Q: The target is a hydrolase from Bacteroidales: MIIAVDFDGTIHDGQWPGIGRPLPNAREEINALRAEGHYIIIWTCREGRRQTEMVNWLLEQDIHFDRVNDHRPDQVTAYGSDARKVYAHCYVDDKNAGGMLPWKDIALWIRRQEAAYKAAMEGVGKEGTA

The starting minibinder is: QKRTYYKVRLKVLKDNDPDSEEESQKEFYAYPTPSGKWRVELSPGSSISFLADPENFVILSEVEV

Predicted complex (target, then binder):
């Protein structure tokens, strides 16, 4: 799945404009999800030097991602659109209505959604070949 | 087919100073795009990438990959 993940307050606990420590399990779960084939887009309000600082920090913390504030390329081609809203199957942000779950629970939810998505895509494939 | 890349270092903040011109020591590979922004890749052809304005990095050299 494509997962859009906010940075400030979502990956780390620092006070704006600073960067703090990674949130509990953020690194471990993000890296595991990416290793499982999920596509990680960092979707942040940071720009300019604050964004490059974020990229540098993510690499120093060994937190893996694919893109920053950008669509996965096949989504732009498929929809012919480069909208400001990053396309994702899941959005992880500490500002979600109702708040943010602990990272372990987020990862569990994402894995359940992927299983349901794969089951649906297998049904489409079987119908297409049958 | 080879693409011309530029080795770059990112400009970052020093002590949260918005006017700092500190450079990260990590080297990336970048090329310009039609939008005027540059595609910055962790390594040539990497899916790990982001777009940046050229004012936010320092060009070290031109490389052919």
């Amino acid at each position: 799945m494509i997962i859009a993940v906010d940075f400030d307050g979502t990956i780390h606990d620092g006070q704006w404009p600073g960067i703090g420590r990674p949130l509990p399990n953020a690194r471990e779960e993000i890296n595991a999800l990416r290793a499982e084939g999920h596509y990680i887009i960092i979707w942040t309000c940071r720009e300019g030097r604050r964004q490059t600082e974020m990229v540098n920090w993510l690499l120093e913390q060994d937190i893996h991602f694919d893109r920053v504030n950008d669509h996965r390329p096949d989504q732009v081609t498929a929809y012919g659109s480069d909208a400001r809203k990053v396309y994702a199957h899941c959005y992880v942000d500490d500002k979600n209505a109702g708040g943010m779950l602990p990272w372990k629970d987020i990862a569990l939810w994402i894995r359940r959604q992927e299983a349901a998505y794969k089951a649906a895509m297998e049904g489409v494939g079987k119908e297409g070949t049958a | 087919q080879k693409r011309t890349y530029y080795k770059v270092r990112l400009k970052v903040l020093k002590d949260n100073d918005p006017d700092s011109e500190e450079e990260s020591q990590k080297e990336f590979y970048a090329y310009p795009t039609p939008s005027g922004k540059w595609r910055v890749e962790l390594s040539p052809g990497s899916s790990i990438s982001f777009l940046a304005d050229p004012e936010n990095f320092v060009i070290l050299s031109e490389v052919e990959v």

A: Every structure and binding outcome discussed here is computed rather than measured.

Q: What comes of giving the binder glutamine in place of Ser20, lysine in place of Arg39 and leucine in place of Phe50?

A: Ser20 has no steady contact, Arg39 forms a salt bridge with target Asp70, and Phe50 rests on target Val55 and Val68. The variant is a poorer predicted binder, so the starting design remains the reference, the best so far. The Asp70 and Val55 contacts vanish, probably because the shorter side chains cannot reach.

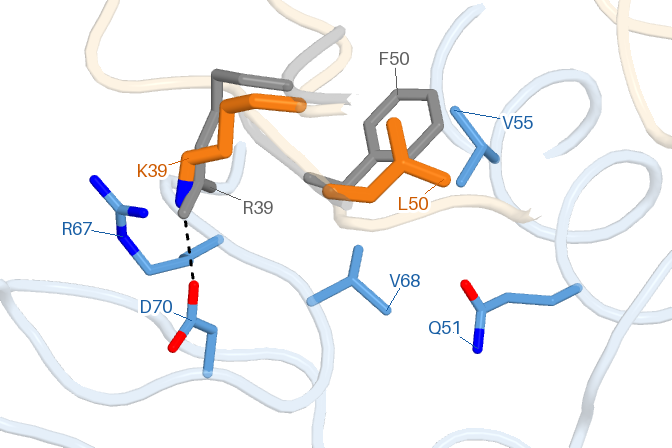
Leucine in place of Phe50 and lysine in place of Arg39 near target Val55, Val68 and Asp70, with old side chains gray, new ones orange and target residues blue. Throughout, dashed lines are the polar contacts of just the one model drawn; the text follows the consensus of the predictions, so the two can differ.

Q: And lysine in place of Pro18 with tyrosine in place of Phe50?

A: Pro18 has no regular partner, while Phe50 covers the two target valines. This pair is predicted to be very harmful, leaving no reliable binding pose. A hydroxyl may suit that nonpolar patch badly, though its effect isn't isolated.

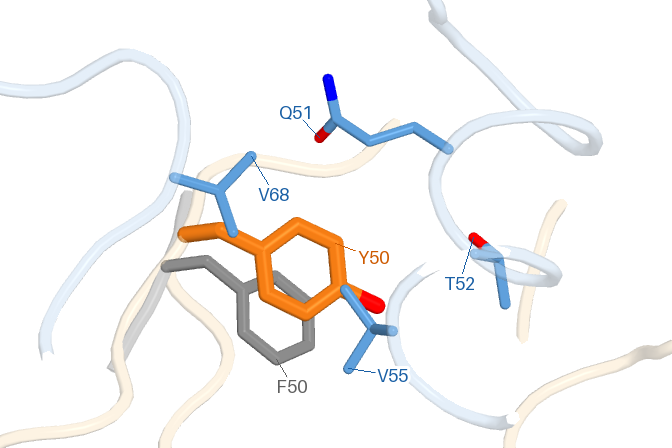
Tyrosine in place of Phe50, near target Val55 and Val68.

Q: What about prolines in place of Val12 and Leu13?

A: Val12 touches target Thr52 and Glu53, and Leu13 touches target Arg49 and Arg50. The variant underperforms in silico. Both prolines contact target Arg49, but it loses its salt bridge to binder Glu21 and hydrogen bond to binder Asn56. Consecutive prolines may distort the strand.

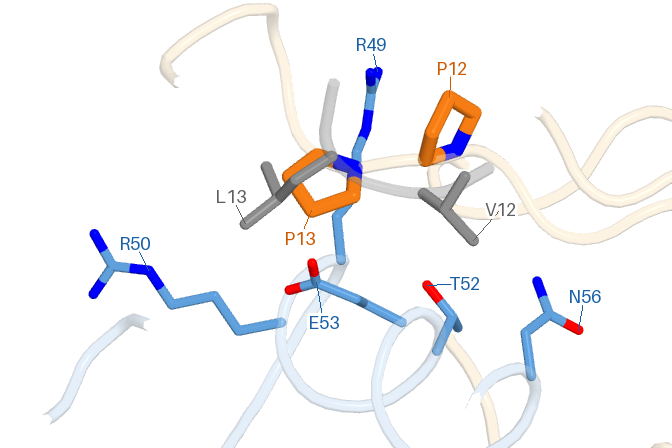
Prolines in place of Val12 and Leu13, near target Arg49, Thr52 and Glu53.

Q: How does arginine in place of Ile48 fare?

A: Ile48, in a loop, lies against target Arg34. The variant is a better predicted binder and becomes the reference. Arg48 keeps that contact despite the like charges and adds a hydrogen bond to the backbone of target Phe65, the likely source of the gain.

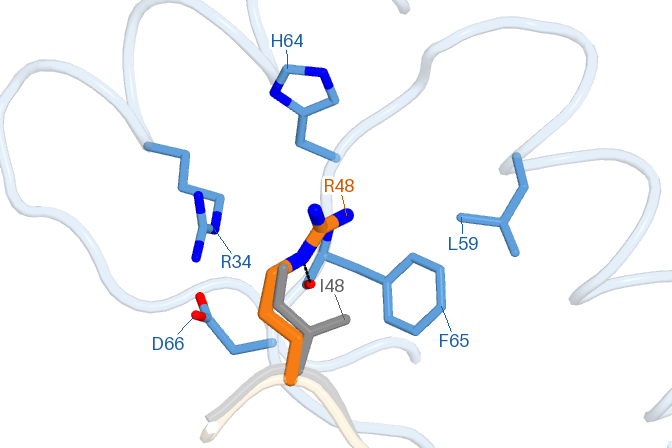
Arginine in place of Ile48, near target Arg34 and Phe65.

Q: And glutamate in place of Lys11?

A: Lys11 lies against the similarly charged target Arg49, and its backbone hydrogen-bonds to target Thr52. The replacement is predicted to be very harmful. No dependable pose emerges, which the contacts don't explain, since opposite charges ought to attract.

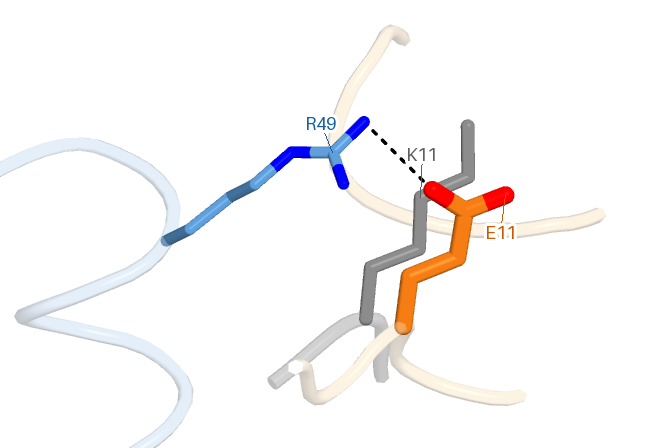
Glutamate in place of Lys11, near target Arg49.

Q: What about leucine in place of Lys11 with threonine in place of Ser24?

A: Lys11 sits beside target Arg49, and Ser24 grazes target Asn56. This variant outperforms the reference in silico and takes its place. Leu11 preserves the packing and backbone bond, while Thr24 settles against target Asn56. Either the removed charge or the added methyl group could be responsible.

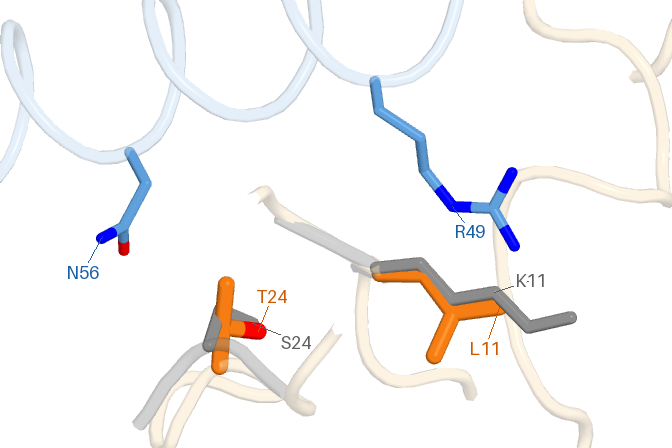
Leucine in place of Lys11 and threonine in place of Ser24, near target Arg49 and Asn56.

Q: And arginine in place of Leu11 with glutamate in place of Pro18?

A: Leu11 contacts target Arg49 and Thr52; Pro18 has no stable contact. Together the replacements are predicted to be harmless, and the reference stands. Glu18 forms a salt bridge with target Arg50, while Arg11 returns positive charge beside target Arg49, so the effects may cancel.

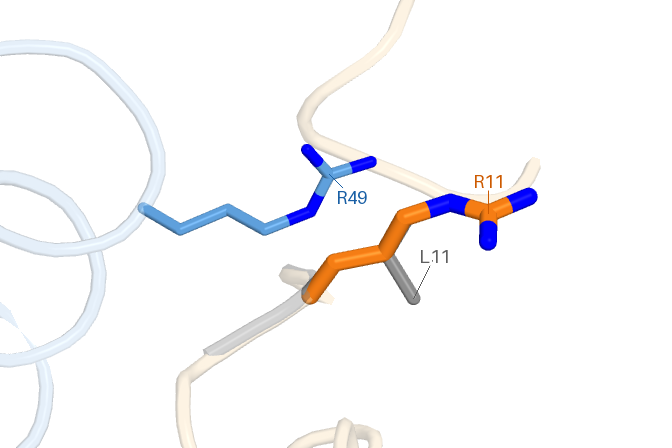
Arginine in place of Leu11, near target Arg49.

Q: What does isoleucine in place of Val12 do?

A: Val12 nestles against target Thr52 and Glu53. Predicted binding is about the same, so valine stays. Isoleucine keeps both contacts and reaches target Asn56, apparently to little effect.

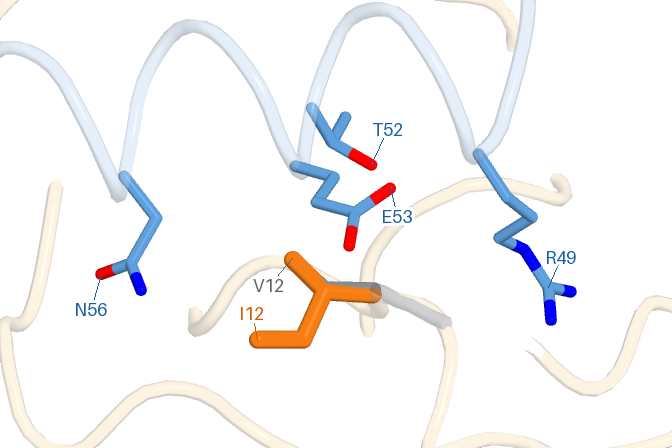
Isoleucine in place of Val12, near target Thr52, Glu53 and Asn56.

Q: How about glutamate in place of Val12, arginine in place of Leu13 and phenylalanine in place of Leu51?

A: Val12 and Leu13 cover target Arg49, Arg50, Thr52 and Glu53, while Leu51 skims target Gln51 and Asp70. The variant is a far poorer predicted binder, without a credible pose. Glu12 and Arg13 would each face like charges on the target, a plausible but unproven cause.

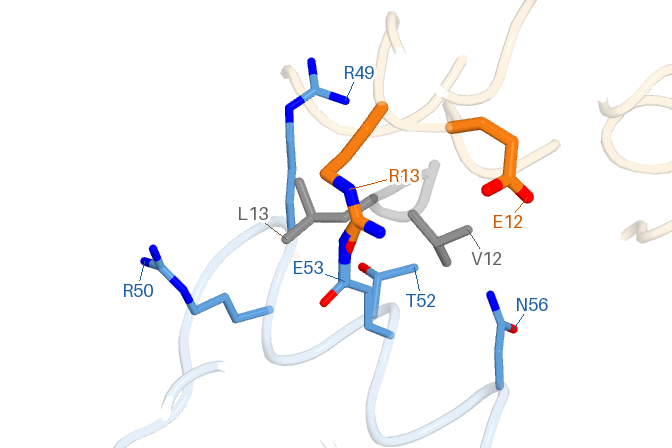
Glutamate in place of Val12 and arginine in place of Leu13, near target Arg49, Arg50 and Glu53.

Q: And aspartate in place of Glu21, valine in place of Phe28 and proline in place of Arg39?

A: Glu21 and Arg39 form salt bridges with target Arg49 and Asp70 respectively, and Phe28 leans on target Leu59. The variant underperforms badly in silico and cannot be placed with confidence. Shorter side chains may forfeit those contacts, and proline may disrupt its strand.

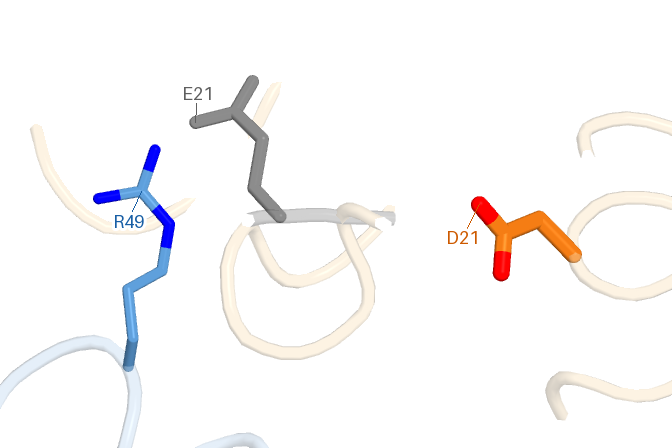
Aspartate in place of Glu21 near target Arg49, with the variant overlaid on the reference pose.

Q: What about glutamine in place of Pro18?

A: This loop proline has no lasting hold on the target. The replacement is predicted to be neutral and isn't kept. Glutamine only brushes target Arg50, probably too lightly to matter.

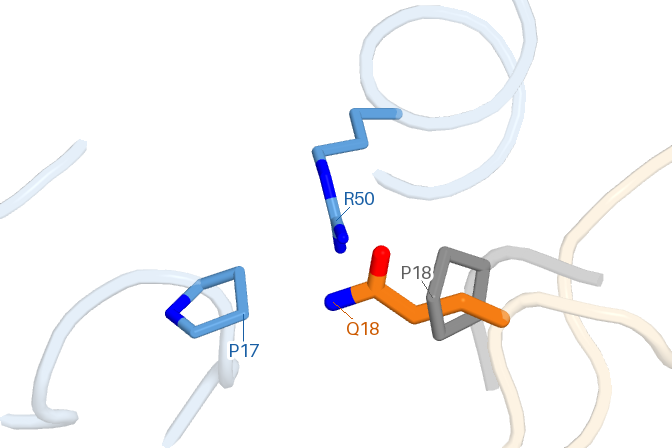
Glutamine in place of Pro18, near target Pro17 and Arg50.

Q: And leucine in place of Arg39, aspartate in place of Phe50 and lysine in place of Glu55?

A: Arg39 pairs with target Asp70, Phe50 covers the target valines, and Glu55 has a backbone hydrogen bond with target Arg49. The combination is predicted to be very harmful, with no trustworthy pose. Putting a charge on the valines and removing a salt bridge are both likely costs.

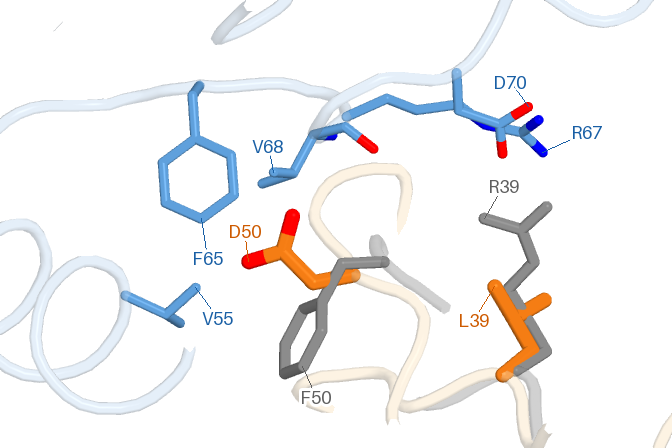
Aspartate in place of Phe50 and leucine in place of Arg39 near target Val55, Val68 and Asp70, overlaid on the reference pose.

Q: What happens with proline in place of Leu13, glycine in place of Asn16 and proline in place of Glu21?

A: Leu13 touches target Arg49 and Arg50, Asn16 grazes target Pro17 and Gly18, and Glu21 pairs with target Arg49. The variant is a better predicted binder and the new reference. Pro13 meets target Arg49 and Glu53, Gly16 makes a backbone hydrogen bond to target Arg50, and Pro21 trades the salt bridge for packing. Binder Pro18 now engages both arginines too. The loop may fit more closely, though no single replacement can be credited.

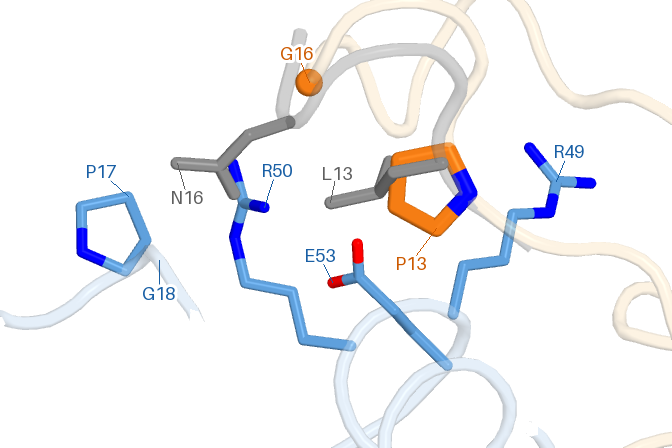
Proline in place of Leu13 and glycine in place of Asn16, near target Arg49, Arg50 and Glu53.

Q: And isoleucine in place of Val12 with alanine in place of Val65?

A: Val12 still meets target Thr52 and Glu53; the binder's terminal Val65 has no steady partner. The variant matches the reference in silico and isn't adopted. Contacts at both positions are unchanged.

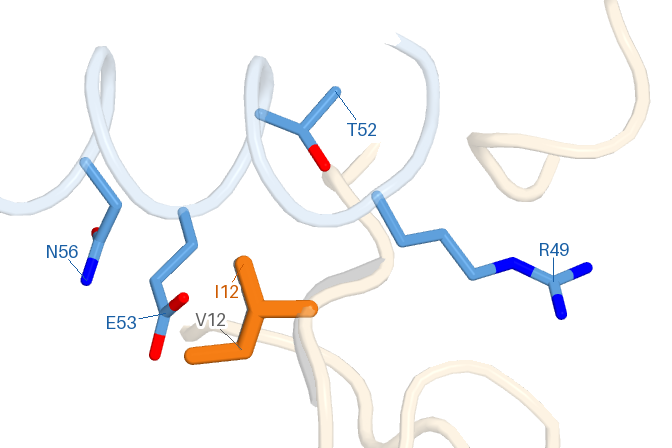
Isoleucine in place of Val12, near target Thr52 and Glu53.

Q: What if isoleucine in place of Val12 comes with aspartate in place of Ser20?

A: Of the two, only Val12 consistently touches the target. The pair is predicted to be harmless, leaving the reference unchanged. Isoleucine reproduces valine's contacts, and Asp20 finds no partner.

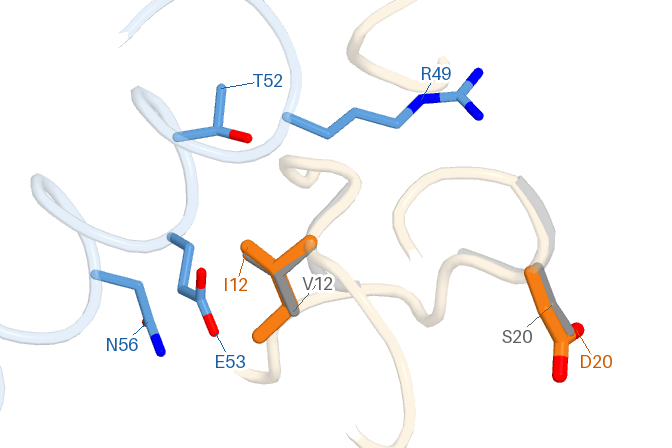
Isoleucine in place of Val12 and aspartate in place of Ser20, with target Arg49, Thr52 and Glu53.

Q: And phenylalanine in place of Leu10, tryptophan in place of Asp19 and tyrosine in place of Phe50?

A: Leu10 rests on target Thr52 and Val55, Asp19 skims target Arg49, and Phe50 covers the target valines. This is a far poorer predicted binder, with no convincing pose. Larger residues may crowd target Val55. Tyr50 again accompanies a large drop, but never appears alone.

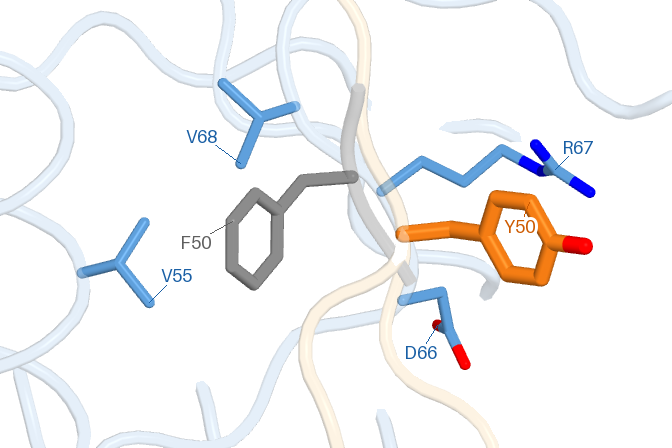
Tyrosine in place of Phe50, near target Val55 and Val68.

Q: How about arginine in place of Leu11, leucine in place of Val12 and isoleucine in place of Arg48?

A: Leu11 bonds to target Thr52, Val12 touches target Thr52 and Glu53, and Arg48 contacts target Arg34 and Phe65. The variant underperforms in silico. Arg11 brings like charge to target Arg49, and Leu12 loses target Thr52. Ile48 gains a backbone bond with target Asp66 but only packs against target Phe65. Losing the hydrogen bond there probably contributes, given arginine's earlier benefit.

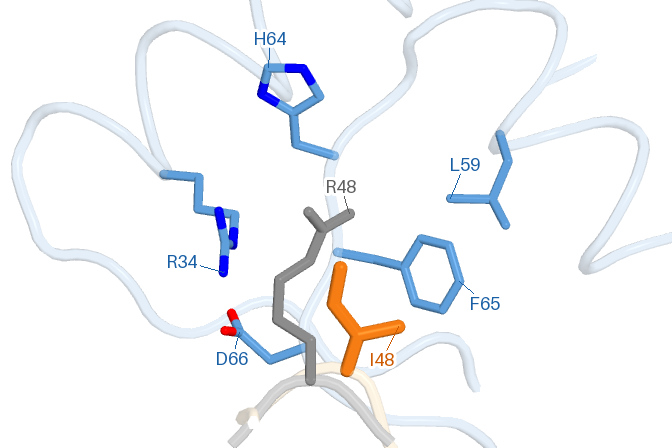
Isoleucine in place of Arg48, near target Arg34, Phe65 and Asp66.

Q: And arginine in place of Lys7 with isoleucine in place of Val12?

A: Lys7 has no regular contact, and Val12 sits on target Thr52 and Glu53. The variant is a comparable predicted binder, so the reference holds. Neither replacement adds a contact, which likely explains the tie.

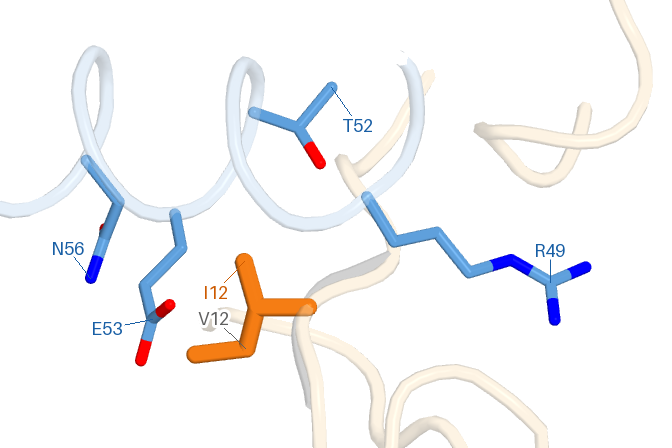
Isoleucine in place of Val12, near target Thr52 and Glu53.

Q: Which design is best overall?

A: The one carrying Leu11, Pro13, Gly16, Pro21, Thr24 and Arg48, a far better predicted binder than the start, with a confidently modelled interface: QKRTYYKVRLLVPKDGDPDSPEETQKEFYAYPTPSGKWRVELSPGSSRSFLADPENFVILSEVEV

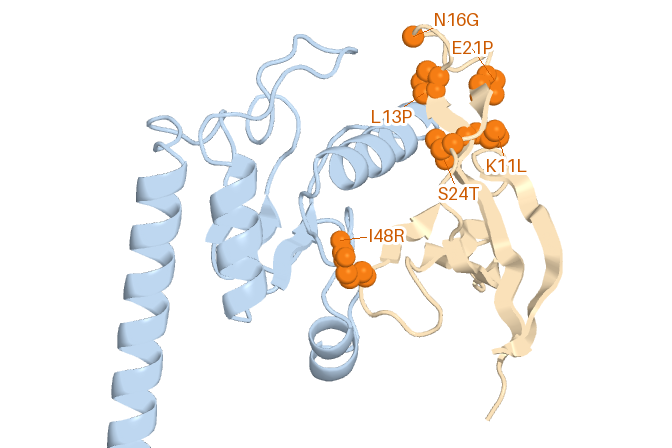
The final complex, with the target pale blue, the binder pale orange and side chains that differ from the start as orange spheres.

Q: What does this target want from a binder?

A: The predictions favor nonpolar cover for target Thr52, Val55, Leu59 and Val68, supplied by binder Leu10, Phe28, Phe50 and valine or isoleucine at 12. Alongside, binder Arg48 hydrogen-bonds to the backbone of target Phe65, Ser49 pairs backbones with target Asp66, and Arg39 bridges to target Asp70.

Around target Arg49 and Arg50, they favor packing and backbone hydrogen bonds, as from binder Pro13, Gly16, Pro18 and Pro21, with no need for a salt bridge. Leucine at binder position 11 and threonine at 24 are favored as a pair.

Glutamate at binder position 11 is the clearest thing to avoid. On evidence from combined replacements only, the predictions also disfavor replacing Phe50 or Arg39, enlarging Leu10, and putting proline or glutamate at 12.